Fitting a nanobody to the helices of a DUF465 protein

A helical surface that mixes acidic, basic and greasy side chains poses a chemical problem: a binder has to cover the nonpolar patches while leaving nearby charges with either a partner or access to water. The surface here belonged to a DUF465 domain-containing protein from a Candidatus Manganitrophaceae bacterium, and the binder was a nanobody. All structures and outcomes below were computed rather than measured, so real binding may differ.

Target sequence: MMTQDSNASTILREKNYRFRSLEASHLQLEETLEGFARRELLSPKEEIQKKTVQKEKLAAKDMMEEMLRRYQDTGEVNFK

Starting nanobody: QVQLQESGGGLVQPGGSLRLSCAASGLTSFVYDASWYRQAPGKERELVATTNPADSDKQYADSVKGRFTISRDNAKNTVSLQMNSLKPEDTAVYYCNLVSVLYGPDENYWGQGTQVTVSS

Modelled complex:
């Protein structure tokens, strides 16, 4: 699981739709990336797509980590 | 260019069913939240249903719970709304909406809408 098993993660998952969407997105992007990893040959277009998926997976993780930090610092559950 | 096109609207009697579809093309991200909104004459646009990119967390307006089901097929880039037990108050133009999970308000897309009319 990419998120930490903490009270903060549980609270944000429960109360914040954006956090749940980011978590679901990270899982979907991971599955897509695993699909690319199983293939021996990728076209140049597919290589670009794979790089995009990798960037989006990292972005989703970074956004969730920032939301966790902000919750831990302030108790705020509604981020934009 | 990102384009969303709704279909499946029409005229139906109370108690009937319709299935709306939204076809997306030109998407530049791999993950979007998908929603259906509706706007009745003289009223503000309201959220009807929303689902996440994995189609695993769905939210509905209280007025449609148990009657409407949102779903999506990411392989086909389509979003659907199954509407059962339709009532006259469901009459509205229905809009498909996609919002990028990662890029937020800058990647917020709307279709042109499809008319649903429930009348005896």

Residues are numbered sequentially along each chain, without an antibody numbering scheme. At the start, the nanobody's CDR1 loop lay against target residues including Ser25, Leu29 and Glu56, CDR2 reached Arg20 and Ala24, and CDR3 met Arg18, Leu22 and Ala60. Each new design was made from the best so far, called the working design, and compared with it.

The first design, Ser29His in CDR1, was predicted to be harmful. The serine had formed a hydrogen bond with the target's Glu56, whereas the histidine variant could not be placed reliably on the target. The larger ring may have fitted poorly there, and the edit was dropped.

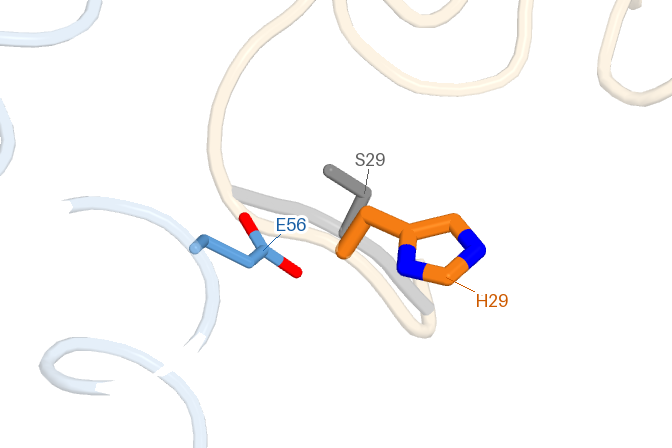
Ser29His beside the target's Glu56, with the old side chain in gray, the new one in orange and target residues in blue. The close-ups each come from a single predicted structure, whose polar contacts are dashed; only those that persist from model to model count as bonds in the text.

Val101Pro, in CDR3, was predicted to be helpful. Like valine, proline made a backbone hydrogen bond to the target's Arg18 and rested on Leu22, though it no longer leaned on Ser21. Since it added no contact, its ring may have helped by stiffening the loop in a suitable shape. This became the working design.

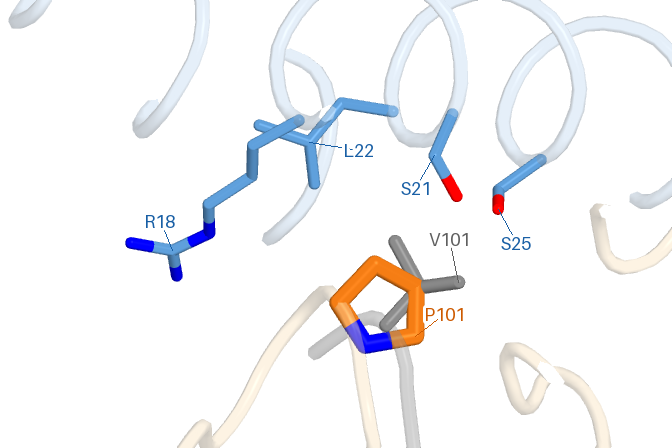
Val101Pro with target residues Arg18, Ser21, Leu22 and Ser25.

Further along CDR3, Tyr103Glu was predicted to be harmless. The tyrosine had only grazed the target's Lys55 and Glu56, and the glutamate was just as loosely associated with Arg18 and Lys80. The binder's Leu102 gained a backbone hydrogen bond to Arg18 but left Met63. With no net benefit, Tyr103 stayed.

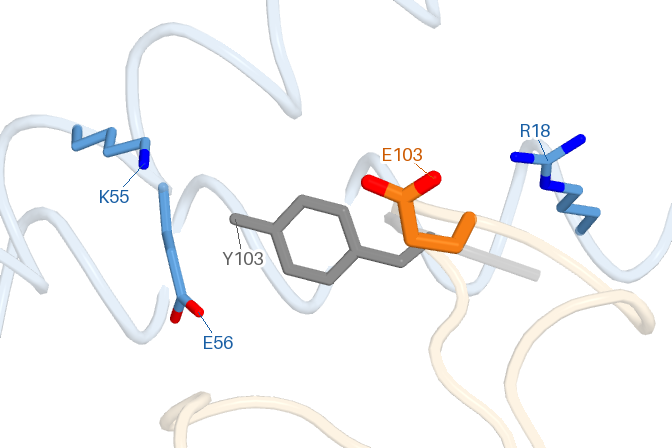
Tyr103Glu with target residues Arg18, Lys55 and Glu56.

For Pro101Ile, the predicted effect was harmful. Isoleucine kept the backbone bond to the target's Arg18 and the packing on Leu22, and the binder's Asp57 even gained a backbone bond to Tyr17. The contacts did not explain the setback, though it fitted a role for proline's rigidity. Proline was retained.

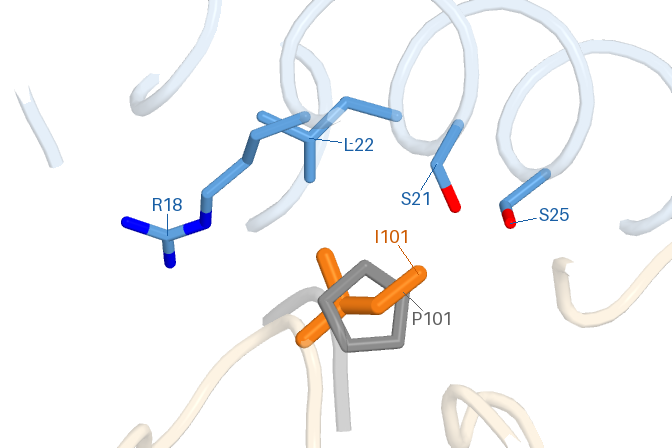
Pro101Ile with target residues Arg18, Ser21, Leu22 and Ser25.

Phe30Ala, in CDR1, was predicted to be harmless. Alanine gave up the ring's packing against the target's Gln49, Thr52 and Val53 but preserved the backbone hydrogen bond to Glu56. The ring apparently contributed less than its contacts suggested. The working design was unchanged.

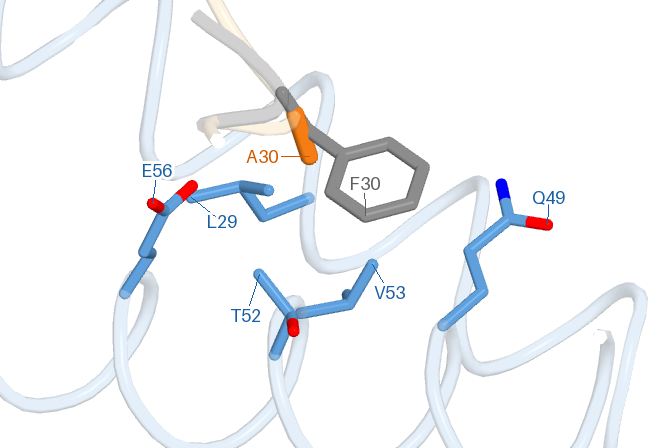
Phe30Ala with target residues Leu29, Gln49, Thr52, Val53 and Glu56.

The next design, Pro101Ser, was predicted to be harmful. Serine held the backbone bond to the target's Arg18 and added a hydrogen bond to Ser21, but lost the packing on Leu22. A polar contact probably could not make up for a looser loop and less nonpolar cover, and Pro101 remained.

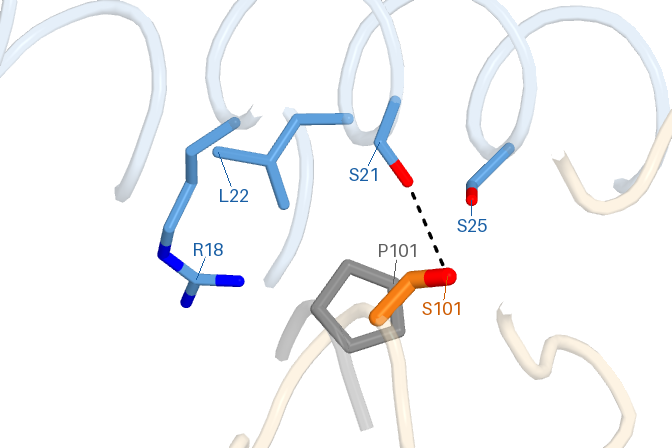
Pro101Ser with target residues Arg18, Ser21, Leu22 and Ser25.

Thr51Ile and Asp57Glu, made together in CDR2, were predicted to be harmful. Thr51 had brushed the target's Tyr17, while isoleucine found no lasting contact. Glutamate kept aspartate's salt bridge to Arg20 and also lay against Tyr17. Elsewhere, the binder's Thr28 and Ala54 gained packing on Thr52 and Ala24 respectively, while Phe30 lost its own. Neither edit could be blamed alone, and both were discarded.

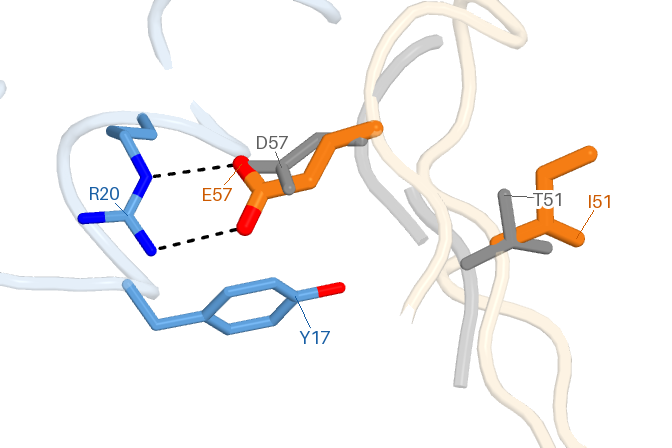
Thr51Ile and Asp57Glu with target residues Tyr17 and Arg20.

Combining Val31Tyr in CDR1 with Pro101His in CDR3 was predicted to be very harmful. Val31 had sat against the target's Ser25 and Leu29, and Pro101 against Leu22, but the variant had no trustworthy bound arrangement. Either bulky ring might have crowded the helix, and neither was kept.

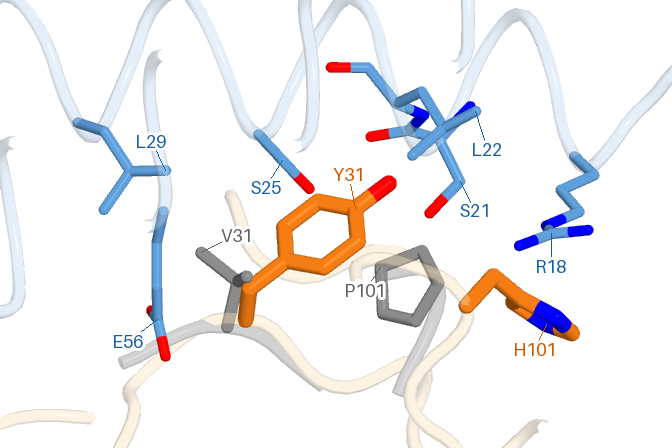
Val31Tyr and Pro101His laid onto the earlier design's pose, with target residues Arg18, Ser21, Leu22, Ser25, Leu29 and Glu56.

In CDR2, Ala54Arg was predicted to be very helpful. Alanine had offered only a backbone hydrogen bond to the target's Gln28. Arginine lay along Ala24, Leu27 and Gln28, hydrogen-bonded to Gln28 and formed a salt bridge with Glu31. It probably suited this stretch because its hydrocarbon stem could cover the helix while its charged tip reached an acid. The edit joined Pro101 in the working design.

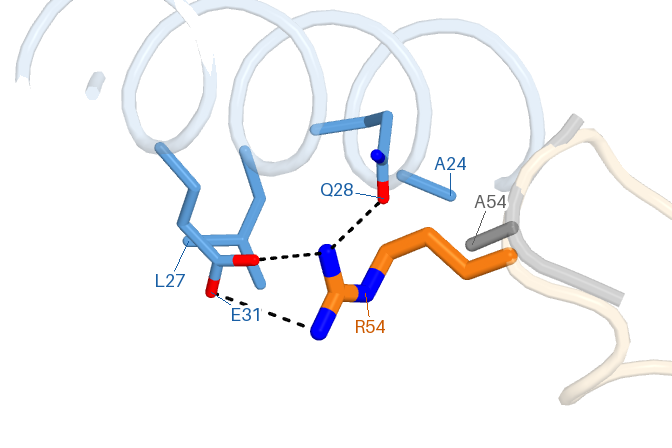
Ala54Arg with target residues Ala24, Leu27, Gln28 and Glu31.

The pair Phe30Tyr and Tyr103Met was predicted to be helpful. Tyr30 reproduced phenylalanine's contacts, and position 103 stayed peripheral, skimming the target's Arg18 instead of Glu56. Elsewhere, the binder's Thr50 settled against Tyr17, and Asp57 and Leu102 gained backbone hydrogen bonds to Tyr17 and Arg18 respectively. Val31 lost touch with Gln28, and Leu102 with Ala59. The benefit could not be assigned to either edit, and both were carried forward.

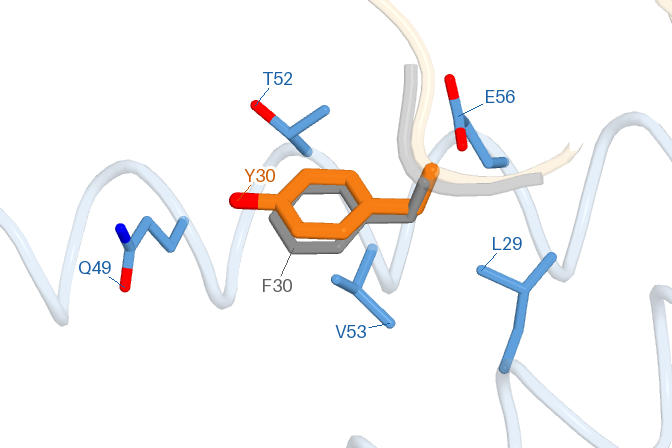
Phe30Tyr with target residues Leu29, Gln49, Thr52, Val53 and Glu56.

Tyr30Lys was predicted to be very harmful. Lysine held none of tyrosine's contacts, not even the backbone bond to the target's Glu56. The binder's Val31 also came away from Ser25 and Leu29, and Arg54 from Ala24. Because alanine had been tolerated here, the long, charged side chain was a likelier cause than the missing ring. Tyr30 stayed.

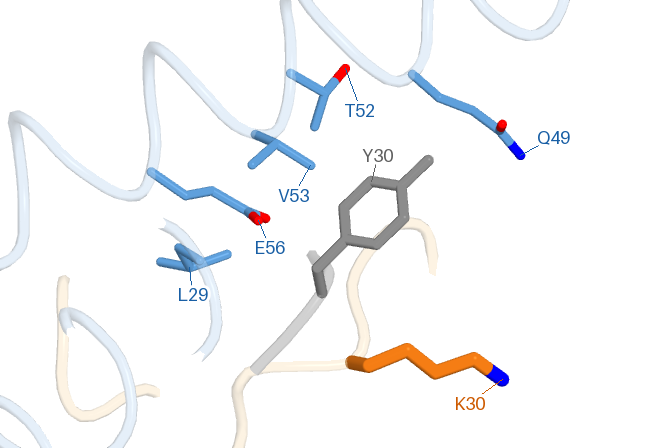
Tyr30Lys with target residues Leu29, Gln49, Thr52, Val53 and Glu56.

A design carrying Tyr30Phe and, in CDR3, Leu102Ile was predicted to be harmless. Phenylalanine kept tyrosine's contacts and added packing on the target's Glu56. Isoleucine preserved leucine's backbone bond to Arg18 and its packing on Glu56 and Ala60, and also reached Ala59. These conservative swaps brought no advantage and were not adopted.

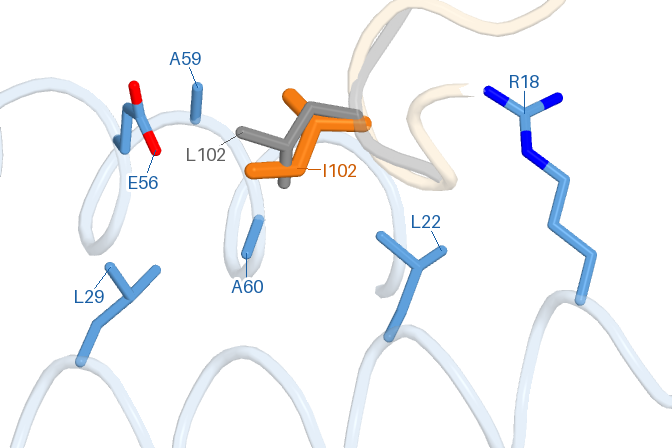
Leu102Ile with target residues Arg18, Leu22, Leu29, Glu56, Ala59 and Ala60.

The prediction for Val31Arg was that it would be very harmful. Arginine formed a salt bridge with the target's Glu56 but abandoned valine's place on Ser25 and Leu29. The binder's Ser29 lost its bond to Glu56, and Tyr30 left Thr52 and Val53. Despite some new packing elsewhere, the salt bridge seemed to come at the cost of CDR1's fit, so valine was kept.

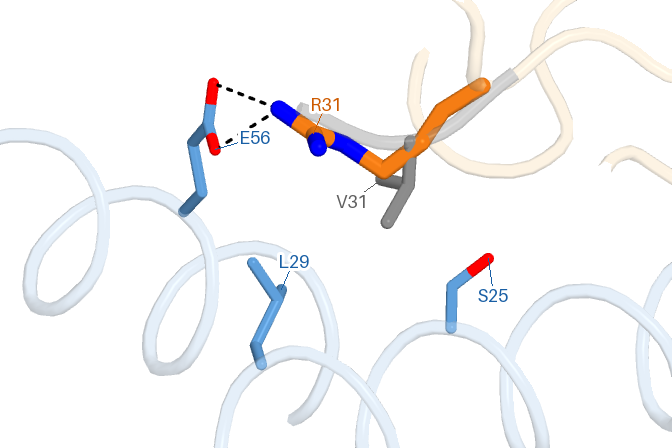
Val31Arg with target residues Ser25, Leu29 and Glu56.

On its own, Leu102Ile was predicted to be harmless. Isoleucine again added the target's Ala59 to leucine's contacts, while the binder's Tyr30 gained packing on Glu56 and Ser29 lost its hydrogen bond. Leu102 stayed. Since this design scarcely differed in outcome from the one that also had Phe30, the Tyr30 hydroxyl appeared to matter little.

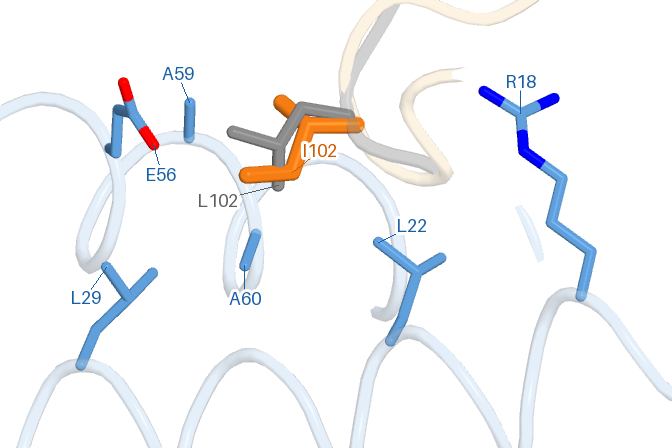
Leu102Ile as a single edit, with target residues Arg18, Leu22, Leu29, Glu56, Ala59 and Ala60.

Tyr30Arg was predicted to be very harmful. Arginine found no stable partner where tyrosine had met the target's Gln49, Thr52, Val53 and Glu56, and the binder's Val31 slipped off Ser25. As with lysine, a long, positive side chain seemed to unsettle the loop despite the nearby acid. The edit was rejected.

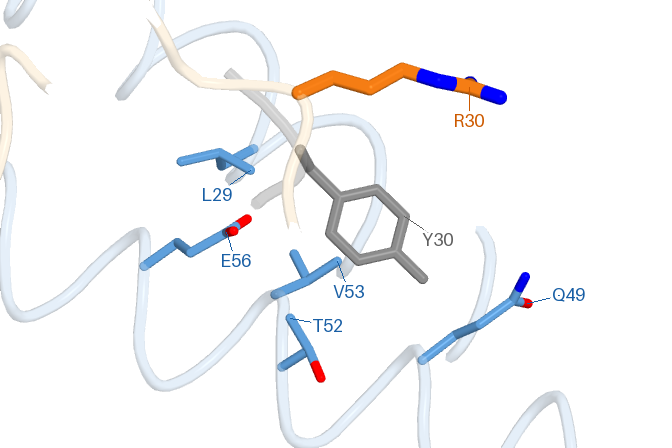
Tyr30Arg with target residues Leu29, Gln49, Thr52, Val53 and Glu56.

Back in CDR2, Pro53Ala was predicted to be harmless. Proline had made only glancing contact with the target's Ser21 and Ser25, and alanine with Ser25, while the binder's Val31 gained packing on Gln28. Unlike Pro101, this proline seemed dispensable, though replacing it gained nothing and it stayed.

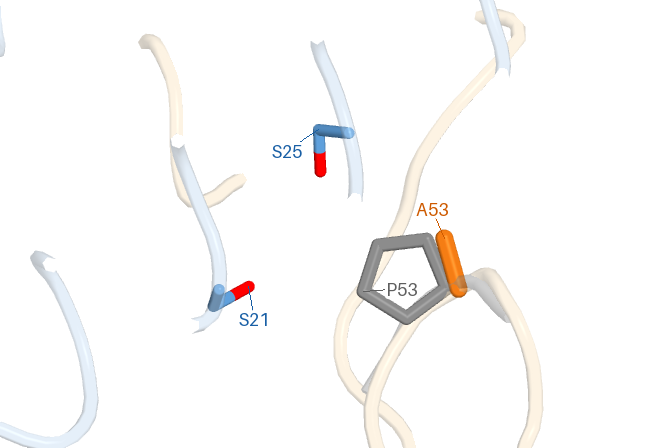
Pro53Ala with target residues Ser21 and Ser25.

Leu102Phe was predicted to be very harmful. The ring touched the target's Leu29, Ala59 and Met63 as well as leucine's partners Glu56 and Ala60, but the backbone hydrogen bond to Arg18 disappeared. Its bulk may have pushed CDR3 out of position, which the smaller isoleucine had not done. Leucine was retained.

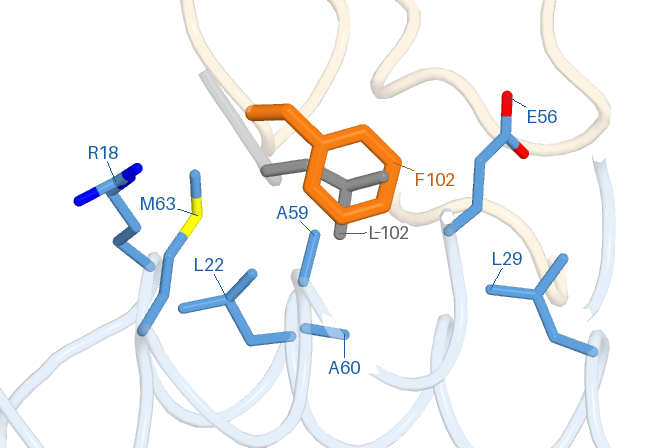
Leu102Phe with target residues Arg18, Leu22, Leu29, Glu56, Ala59, Ala60 and Met63.

With Ser29Asp, the predicted effect was very harmful. A hydroxyl that had bonded to the target's Glu56 gave way to a negative charge close to that same acid. The binder's Tyr30 lost its backbone bond to Glu56 and its packing on Thr52 and Val53, suggesting that repulsion had displaced the loop. Ser29 stayed.

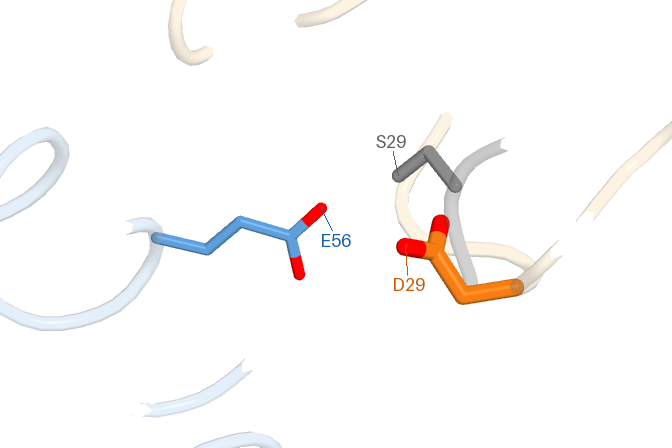
Ser29Asp beside the target's Glu56, with the old binder laid onto the new pose.

Asn52Phe, in CDR2, was predicted to be very harmful. Asparagine had made a backbone hydrogen bond with the target's Tyr17, whereas phenylalanine packed against Tyr17, Arg20 and Ser21. The binder's Asp57 lost its hold on Tyr17, and Leu102 its backbone bond to Arg18. The ring probably disrupted a close polar fit, and it was not kept.

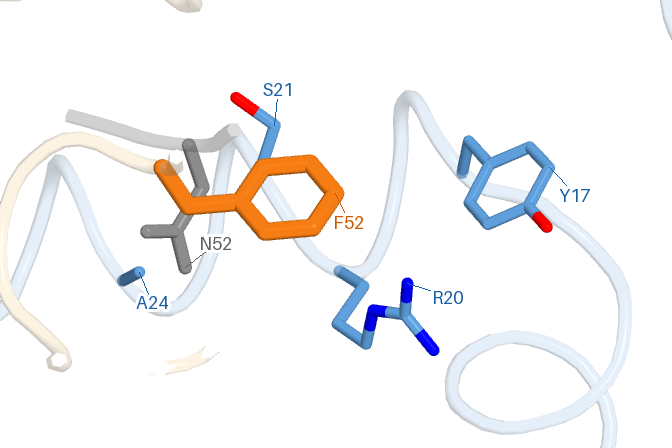
Asn52Phe with target residues Tyr17, Arg20, Ser21 and Ala24.

The best design overall carried Phe30Tyr, Ala54Arg, Val101Pro and Tyr103Met. It was predicted to be a large improvement on the start, with a confidently modelled interface.

Final nanobody: QVQLQESGGGLVQPGGSLRLSCAASGLTSYVYDASWYRQAPGKERELVATTNPRDSDKQYADSVKGRFTISRDNAKNTVSLQMNSLKPEDTAVYYCNLVSPLMGPDENYWGQGTQVTVSS

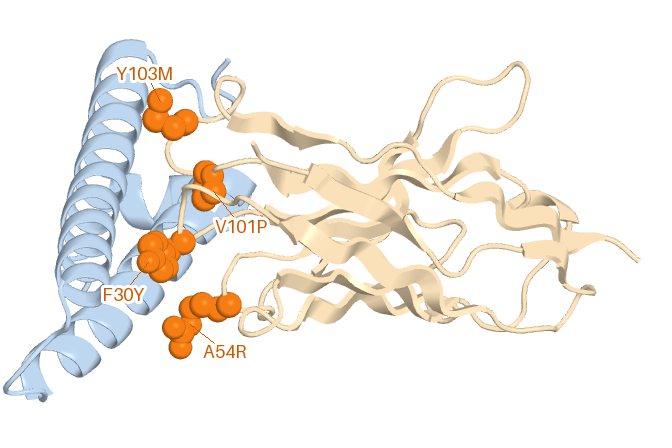
The final complex, with the target in pale blue, the binder in pale orange and side chains that differ from the start as orange spheres.

Taken together, the predictions favored arginine at binder position 54, lying along the target's helix and paired with Glu31. In CDR3 they favored proline at 101 against Leu22 and leucine or isoleucine at 102 against Glu56 and Ala60, with both positions making backbone bonds to Arg18. In CDR1 they favored a small, neutral serine at 29 beside Glu56 and a compact, nonpolar valine at 31 on Ser25 and Leu29. Position 30 accepted tyrosine, phenylalanine or alanine, all of which kept the backbone bond to Glu56. Asn52 and Asp57 held the region around Tyr17 and Arg20, while positions 53 and 103 were tolerant of the changes tried.

The changes to avoid were an acid or histidine at 29, a long positive side chain at 30, arginine at 31, isoleucine or serine at 101, and phenylalanine at 52 or 102. Added charge or bulk was favored where it reached new target surface and left the existing fit intact.